Mutating a minibinder against an actinomycete DUF779 protein

The binder covered a surface of a DUF779 domain-containing protein from Actinomycetes where strands bearing leucine and valine ran between glycine-rich loops and helices bearing aromatic side chains. The binder had 84 residues and presented two helices and their connecting loop to this surface.

Target sequence: MPEDVARVAITDQAQHMLEGLIRRHGAVMFHQSGGCCDGSSPMCYPRGEFRVGASDVLLGTVADDTPFWMSADQYEYWKHTHLTVDVVPGRGSGFSLEAPEGVRFLIRSRLLTDEEFTRLESAPPPRTGADLE

Starting binder sequence: MPAEDMTIAQLKIAIKKILREIQALITENDRAVALAIDLGAAHNPKLRREHQAFQRRHFKDLSEHFRILMDYYKELAIKEAAQQ

Modelled complex:
């Protein structure tokens, strides 16, 4: 395929935080559900401890090898946008790995350009949890 | 007005307008999320419920704007192809 169009990226600041978490906890993953509690921002979990649902969408990877998963419902809202993982000071969910650091991961978004949208429409759709068998 | 009743010029104008509206909605959400984090909404049931209610309404609005935008793009492509 011509140069792949990424759906998700990460800022340098968030990548530095992420790298610290990986050193402390091992491989991690992001999951954006939009569900109860604080579902407005992605959660960061140890990889292997969170079970990805069959309908969850693999939006892409960041920082080389960290997968970013999204619930199907959230994908319907964000599929026309490019997302960037960032980090800010603040209190987050106690289950997210960054919370003890006094910060919270969040997504920033922009519209996909016409070219990006066209390329993504012609590419295979993102893989789902069902595809990981 | 239905997209199929619009001229190419009208569609281009409508697309520019709805893109500005979508960008405003995106900016509003970014600000709301940042504020919820700053206020610790995850740890305050009232603030959490208020933020979640805002998000539900906001995502409904955003989804509708995207649906309209896709209708405009589809019709513009049809009309431009016919103009060959």
């Amino acid at each position: 395929m011509p140069e792949d169009v990424a759906r998700v990226a990460i800022t340098d600041q968030a990548q530095h935080m992420l790298e610290g978490l990986i050193r402390r906890h091992g491989a991690v993953m992001f999951h954006q559900s939009g569900g109860c509690c604080d579902g407005s921002s992605p959660m960061c979990y140890p990889r292997g401890e969170f079970r990805v649902g069959a309908s969850d969408v693999l939006l892409g990877t960041v920082a080389d090898d960290t997968p970013f998963w999204m619930s199907a419902d959230q994908y319907e809202y964000w599929k026309h946008t490019h997302l960037t993982v960032d980090v800010v000071p603040g209190r987050g969910s106690g289950f997210s790995l960054e919370a003890p650091e006094g910060v919270r991961f969040l997504i920033r978004s922009r519209l996909l350009t016409d070219e990006e949208f066209t390329r993504l429409e012609s590419a295979p759709p993102p893989r789902t949890g069902a595809d990981l068998e | 007005m239905p997209a199929e009743d619009m001229t190419i010029a009208q569609l281009k104008i409508a697309i520019k307008k709805i893109l500005r509206e979508i960008q405003a909605l995106i900016t509003e959400n970014d600000r709301a999320v940042a504020l919820a984090i700053d206020l610790g909404a995850a740890h305050n049931p009232k603030l959490r419920r208020e933020h979640q209610a805002f998000q539900r309404r906001h995502f409904k609005d955003l989804s509708e704007h995207f649906r309209i935008l896709m209708d405009y793009y589809k019709e513009l492509a049809i009309k431009e192809a016919a103009q060959q």

All structures were computer models, and all binding effects were predicted from them, not measured. Each mutant was made from, and compared with, the best design up to that point, called the working design.

1. The I15K mutant had improved predicted binding. Ile15, on the binder's first helix, had made no steady target contact, whereas lysine formed a salt bridge with the target's Asp114. Binder Tyr73 also gained packing against target Phe117. The new charge pair probably explained the gain, and I15K was carried forward.

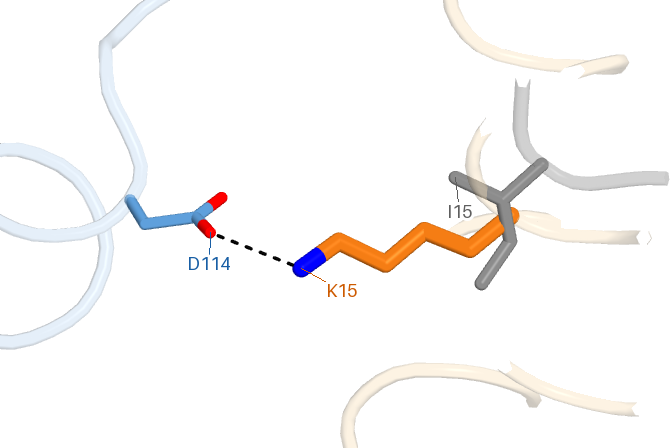
I15K beside target Asp114, with the old side chain gray, the new one orange and the target blue. The close-ups each come from a single predicted structure, whose polar contacts are dashed; a bond that most other predictions lack is treated as absent in the text.

2. In predicted binding, I37E made the binder far inferior to the working design. Ile37, on the first helix, had rested against the target's Val88, Arg104 and Leu106; with glutamate, the binder could not be placed reliably. Burying a charge on this largely greasy patch was presumably too costly, even beside an arginine.

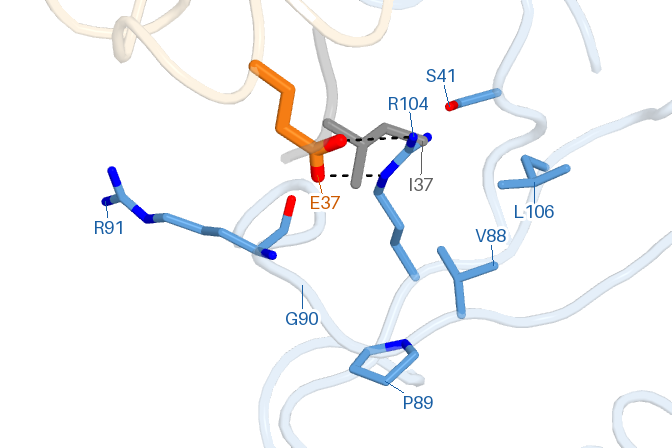
I37E among target Val88, Arg104 and Leu106.

3. I37V+F66N came out as probably looser than the working design. The smaller valine touched target Gly90 and Arg104 but lost Val88 and Leu106. On the second helix, Phe66 had packed against target His80, Thr81 and Leu111; asparagine kept His80 and hydrogen-bonded to the backbone of Glu76 and Tyr77. These bonds and new packing elsewhere apparently could not replace the lost hydrophobic contacts, though neither mutation was tested alone.

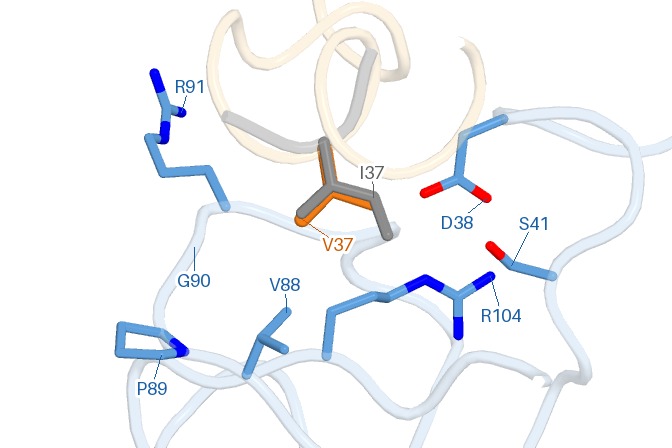
I37V with target Val88, Gly90 and Arg104.

4. With F59R, the binder's predicted hold was neither tighter nor looser. Phe59, on the second helix, had lain against target Tyr77 and Trp78. Arginine kept Tyr77, lost Trp78 and hydrogen-bonded to the backbone of Gly34, while binder Gln52, His58 and Leu62 gained contacts. The exchange seemed even, and Phe59 stayed.

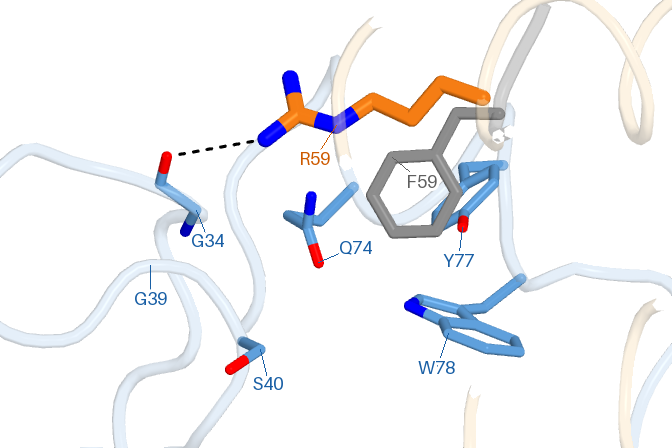
F59R with target Gly34, Tyr77 and Trp78.

5. The modelled interface of F59H was likely equal to that of the working design. Histidine also kept target Tyr77 and lost Trp78, and binder Asp30 lost a hydrogen bond to target Ser109. The mutation was not kept, but both replacements suggested that position 59 did not need to reach Trp78.

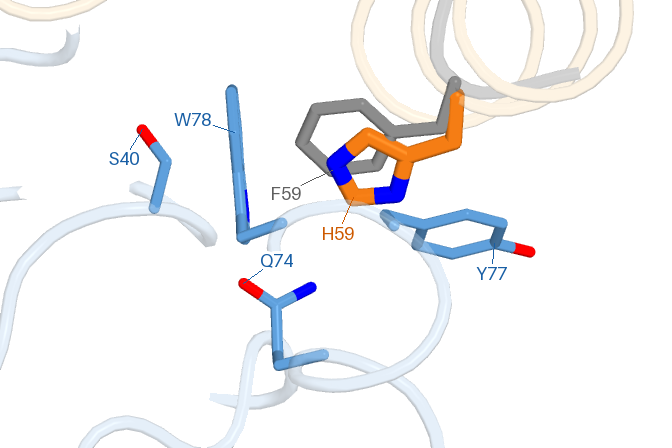
F59H beside target Tyr77 and Trp78.

6. Predicted binding of the N29W mutant was essentially unchanged. Asn29, on the first helix, already touched target Trp78, and tryptophan added Ser40, while the bond from binder Asp30 to target Ser109 was lost. The larger side chain brought no evident advantage and was left behind.

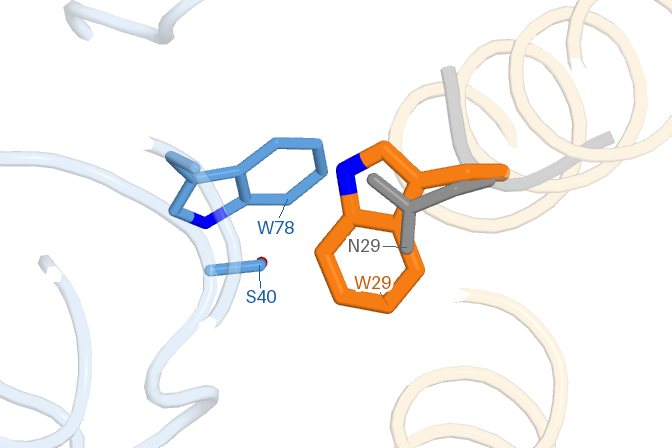
N29W beside target Ser40 and Trp78.

7. I26R presumably made the binder far inferior to the working design. Ile26, on the first helix, had packed against target Ser109 and Leu111, and the arginine mutant had no dependable binding position. A long, charged side chain probably fitted poorly into this close, mostly nonpolar contact.

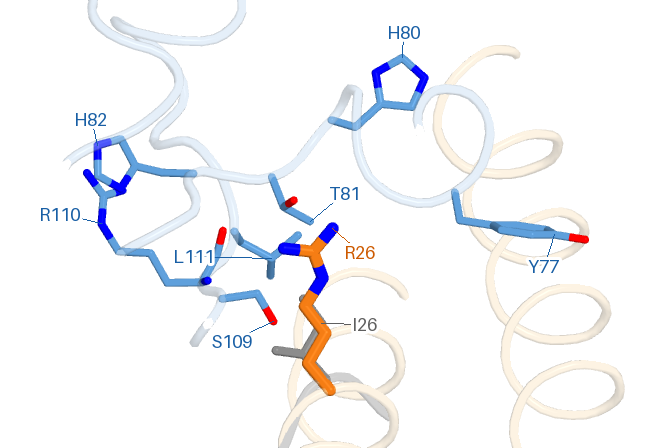
I26R laid onto the earlier design's pose, with target Thr81, Ser109 and Leu111.

8. M70I was probably indistinguishable from the working design in modelled binding. Like methionine, isoleucine at this second-helix position lay against target His80 and Phe117. Either hydrophobic shape seemed to suit those rings, and Met70 was retained.

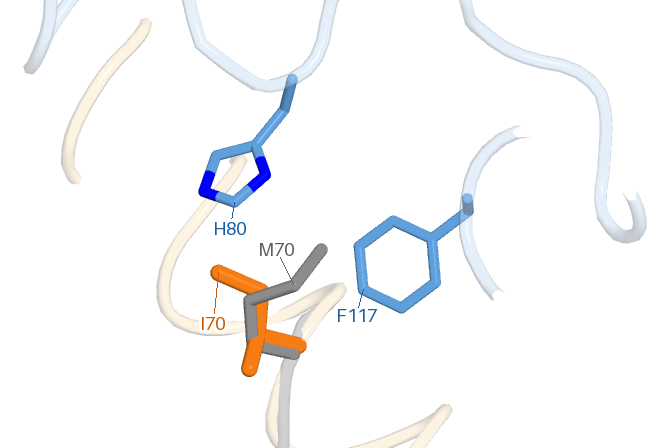
M70I beside target His80 and Phe117.

9. With K15G+V33Q, the predicted hold became far looser. Lys15 had paired with target Asp114, and Val33, further along the first helix, had touched Leu106; the mutant gave no trustworthy complex. Glycine removed the charge and may have destabilized the helix, while glutamine brought a polar group to a hydrophobic contact. Their shares of the loss could not be separated.

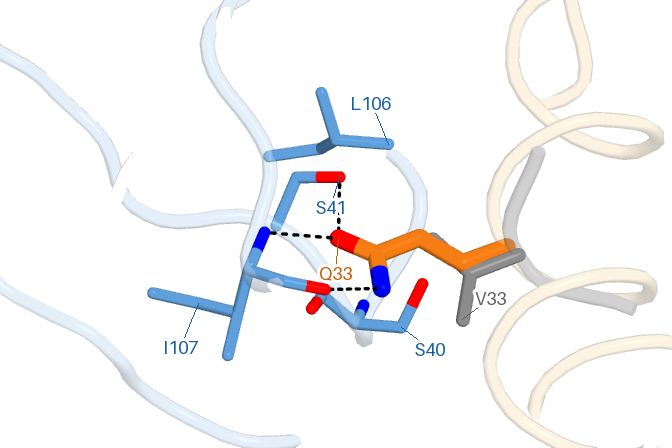
V33Q with target Ser40 and Leu106.

10. The modelled interface of M70Q was likely worse than that of the working design. Glutamine kept target His80 and hydrogen-bonded to Glu121 but lost Phe117. The bond from binder Asp30 to target Ser109 also vanished, as it had without penalty in earlier mutants. Since the tolerated isoleucine had kept Phe117, losing that packing was the likelier cause.

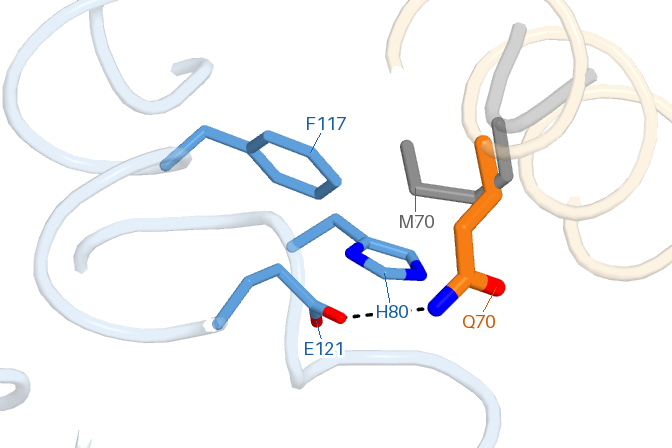
M70Q with target His80, Phe117 and Glu121.

11. Binding-wise, the I26L mutant was predicted to be improved. Leucine kept target Leu111 and exchanged Ser109 for Thr81 and Arg110, while binder Gln52 gained a hydrogen bond to the backbone of target Cys37. Unlike arginine, leucine preserved the size and hydrophobicity of the side chain, and branching further from the backbone apparently fitted better. I26L joined I15K in the working design.

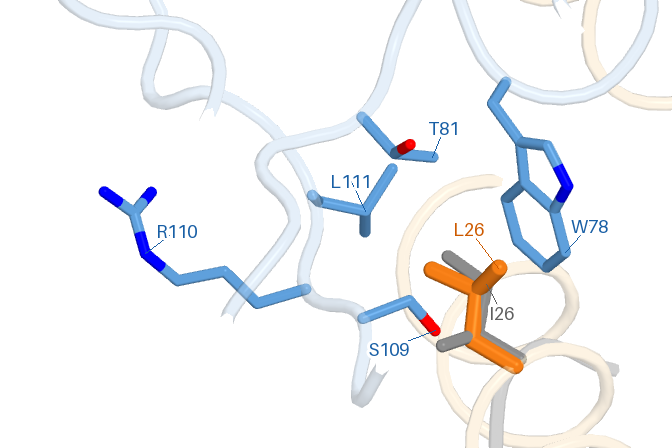
I26L with target Thr81, Arg110 and Leu111.

12. H43Y+R56K presumably left the binder on par with the working design. In the binder's loop, tyrosine did what His43 had done, lying against target Arg91 and hydrogen-bonding to the backbone of Gly92. Position 56, on the second helix, had no lasting contact with either residue. A few contacts shifted elsewhere, and neither mutation was kept.

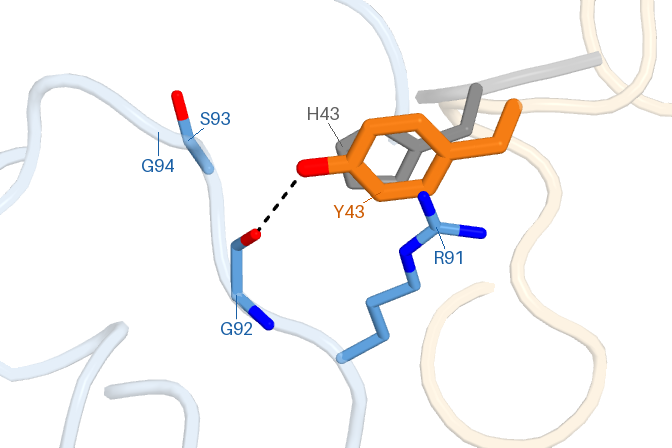
H43Y beside target Arg91 and Gly92.

13. D30Y was predicted to be far looser than the working design. Asp30, on the first helix, had hydrogen-bonded to both the backbone and side chain of target Ser109; with tyrosine, the binder's placement became uncertain. Because other mutants had lost one of these bonds harmlessly, crowding by the ring, or the loss of both bonds, seemed a better explanation.

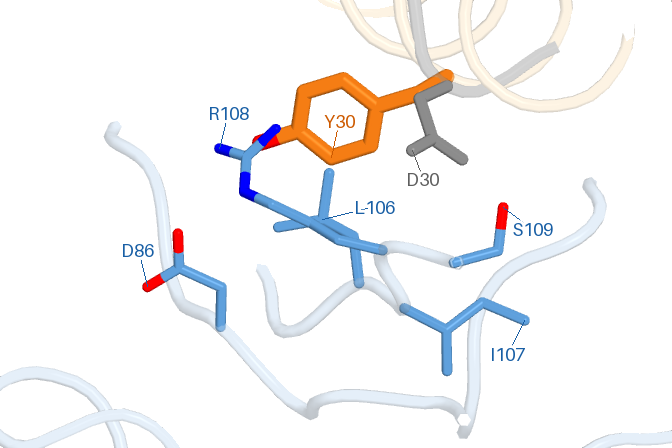
D30Y laid onto the earlier design's pose, with target Arg108 and Ser109.

14. With Y73D, the binder's expected hold was looser. Tyr73, on the second helix, had hydrogen-bonded to target Asp114 and packed against both it and Phe117. Aspartate gave up these contacts and set a negative charge near Asp114, and binder Leu19 lost touch with target Leu111. Repulsion and lost packing probably both contributed.

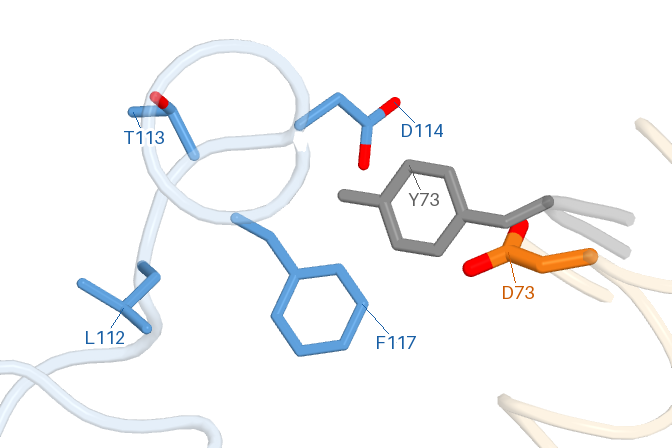
Y73D beside target Asp114 and Phe117.

15. The modelled interface of Q52V likely matched that of the working design. Gln52, on the second helix, had touched target Cys36 and bonded to the backbone of Cys37, whereas valine made no steady contact. That bond had come and gone between models, suggesting that it contributed little. Gln52 stayed.

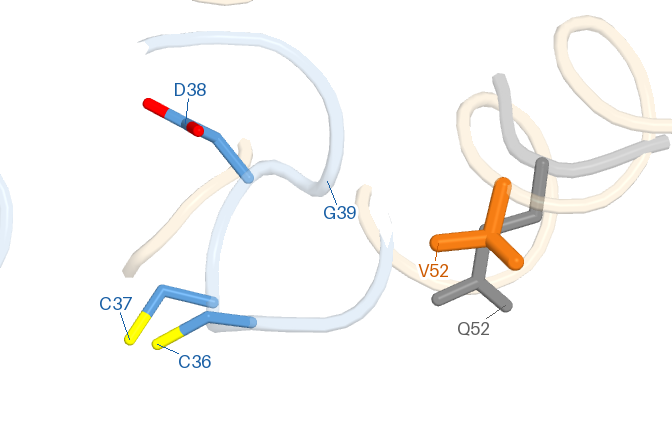
Q52V near target Cys36 and Cys37.

16. The L19Q+A34I mutant showed improved predicted binding. On the first helix, Gln19 kept leucine's contact with target Leu111 and added a hydrogen bond to Asp114, while Ile34 reached target Leu106, which alanine had not. Binder Gln23 bonded to the backbone of target Leu111 and binder Leu69 packed against that residue, although Gln52 lost its bond to Cys37. Either mutation or both could have supplied the gain, and both were kept.

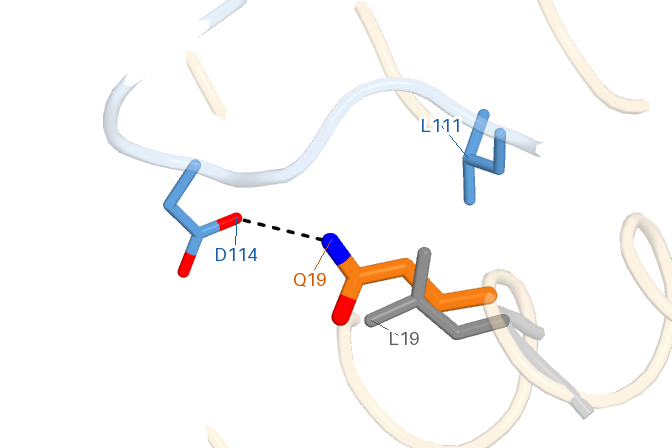
L19Q beside target Leu111 and Asp114.

The best design overall was I15K+L19Q+I26L+A34I, predicted to bind far better than the start, with a confidently modelled interface.

Final binder sequence: MPAEDMTIAQLKIAKKKIQREIQALLTENDRAVILAIDLGAAHNPKLRREHQAFQRRHFKDLSEHFRILMDYYKELAIKEAAQQ

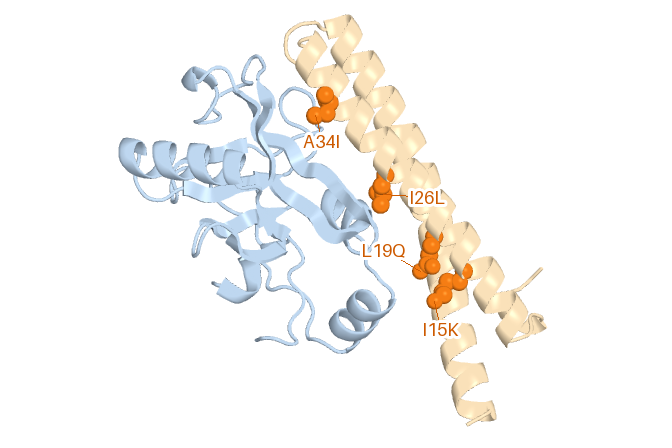
The final complex, with the target pale blue, the binder pale orange and side chains that differ from the start as orange spheres.

The predictions favored a hydrophobic core on the binder: leucine at 26 against target Thr81 and Leu111, and isoleucine at 37 against Val88 and Leu106. Phenylalanine at 66, valine at 33 and isoleucine at 34 fitted this picture, though their evidence came only from paired mutations. Near target Phe117, the models preferred a nonpolar side chain at 70 and tyrosine at 73. Target Asp114 was best met by positive charge or hydrogen-bond donors from the binder: Lys15, Tyr73 and possibly Gln19. A small polar residue, aspartate, suited position 30 opposite target Ser109.

Binder positions 29, 43, 52, 56 and 59 tolerated the replacements tried without benefiting. The predictions argued against charge at 26 or 37, a bulky ring at 30, a polar side chain at 70, and an acid facing target Asp114.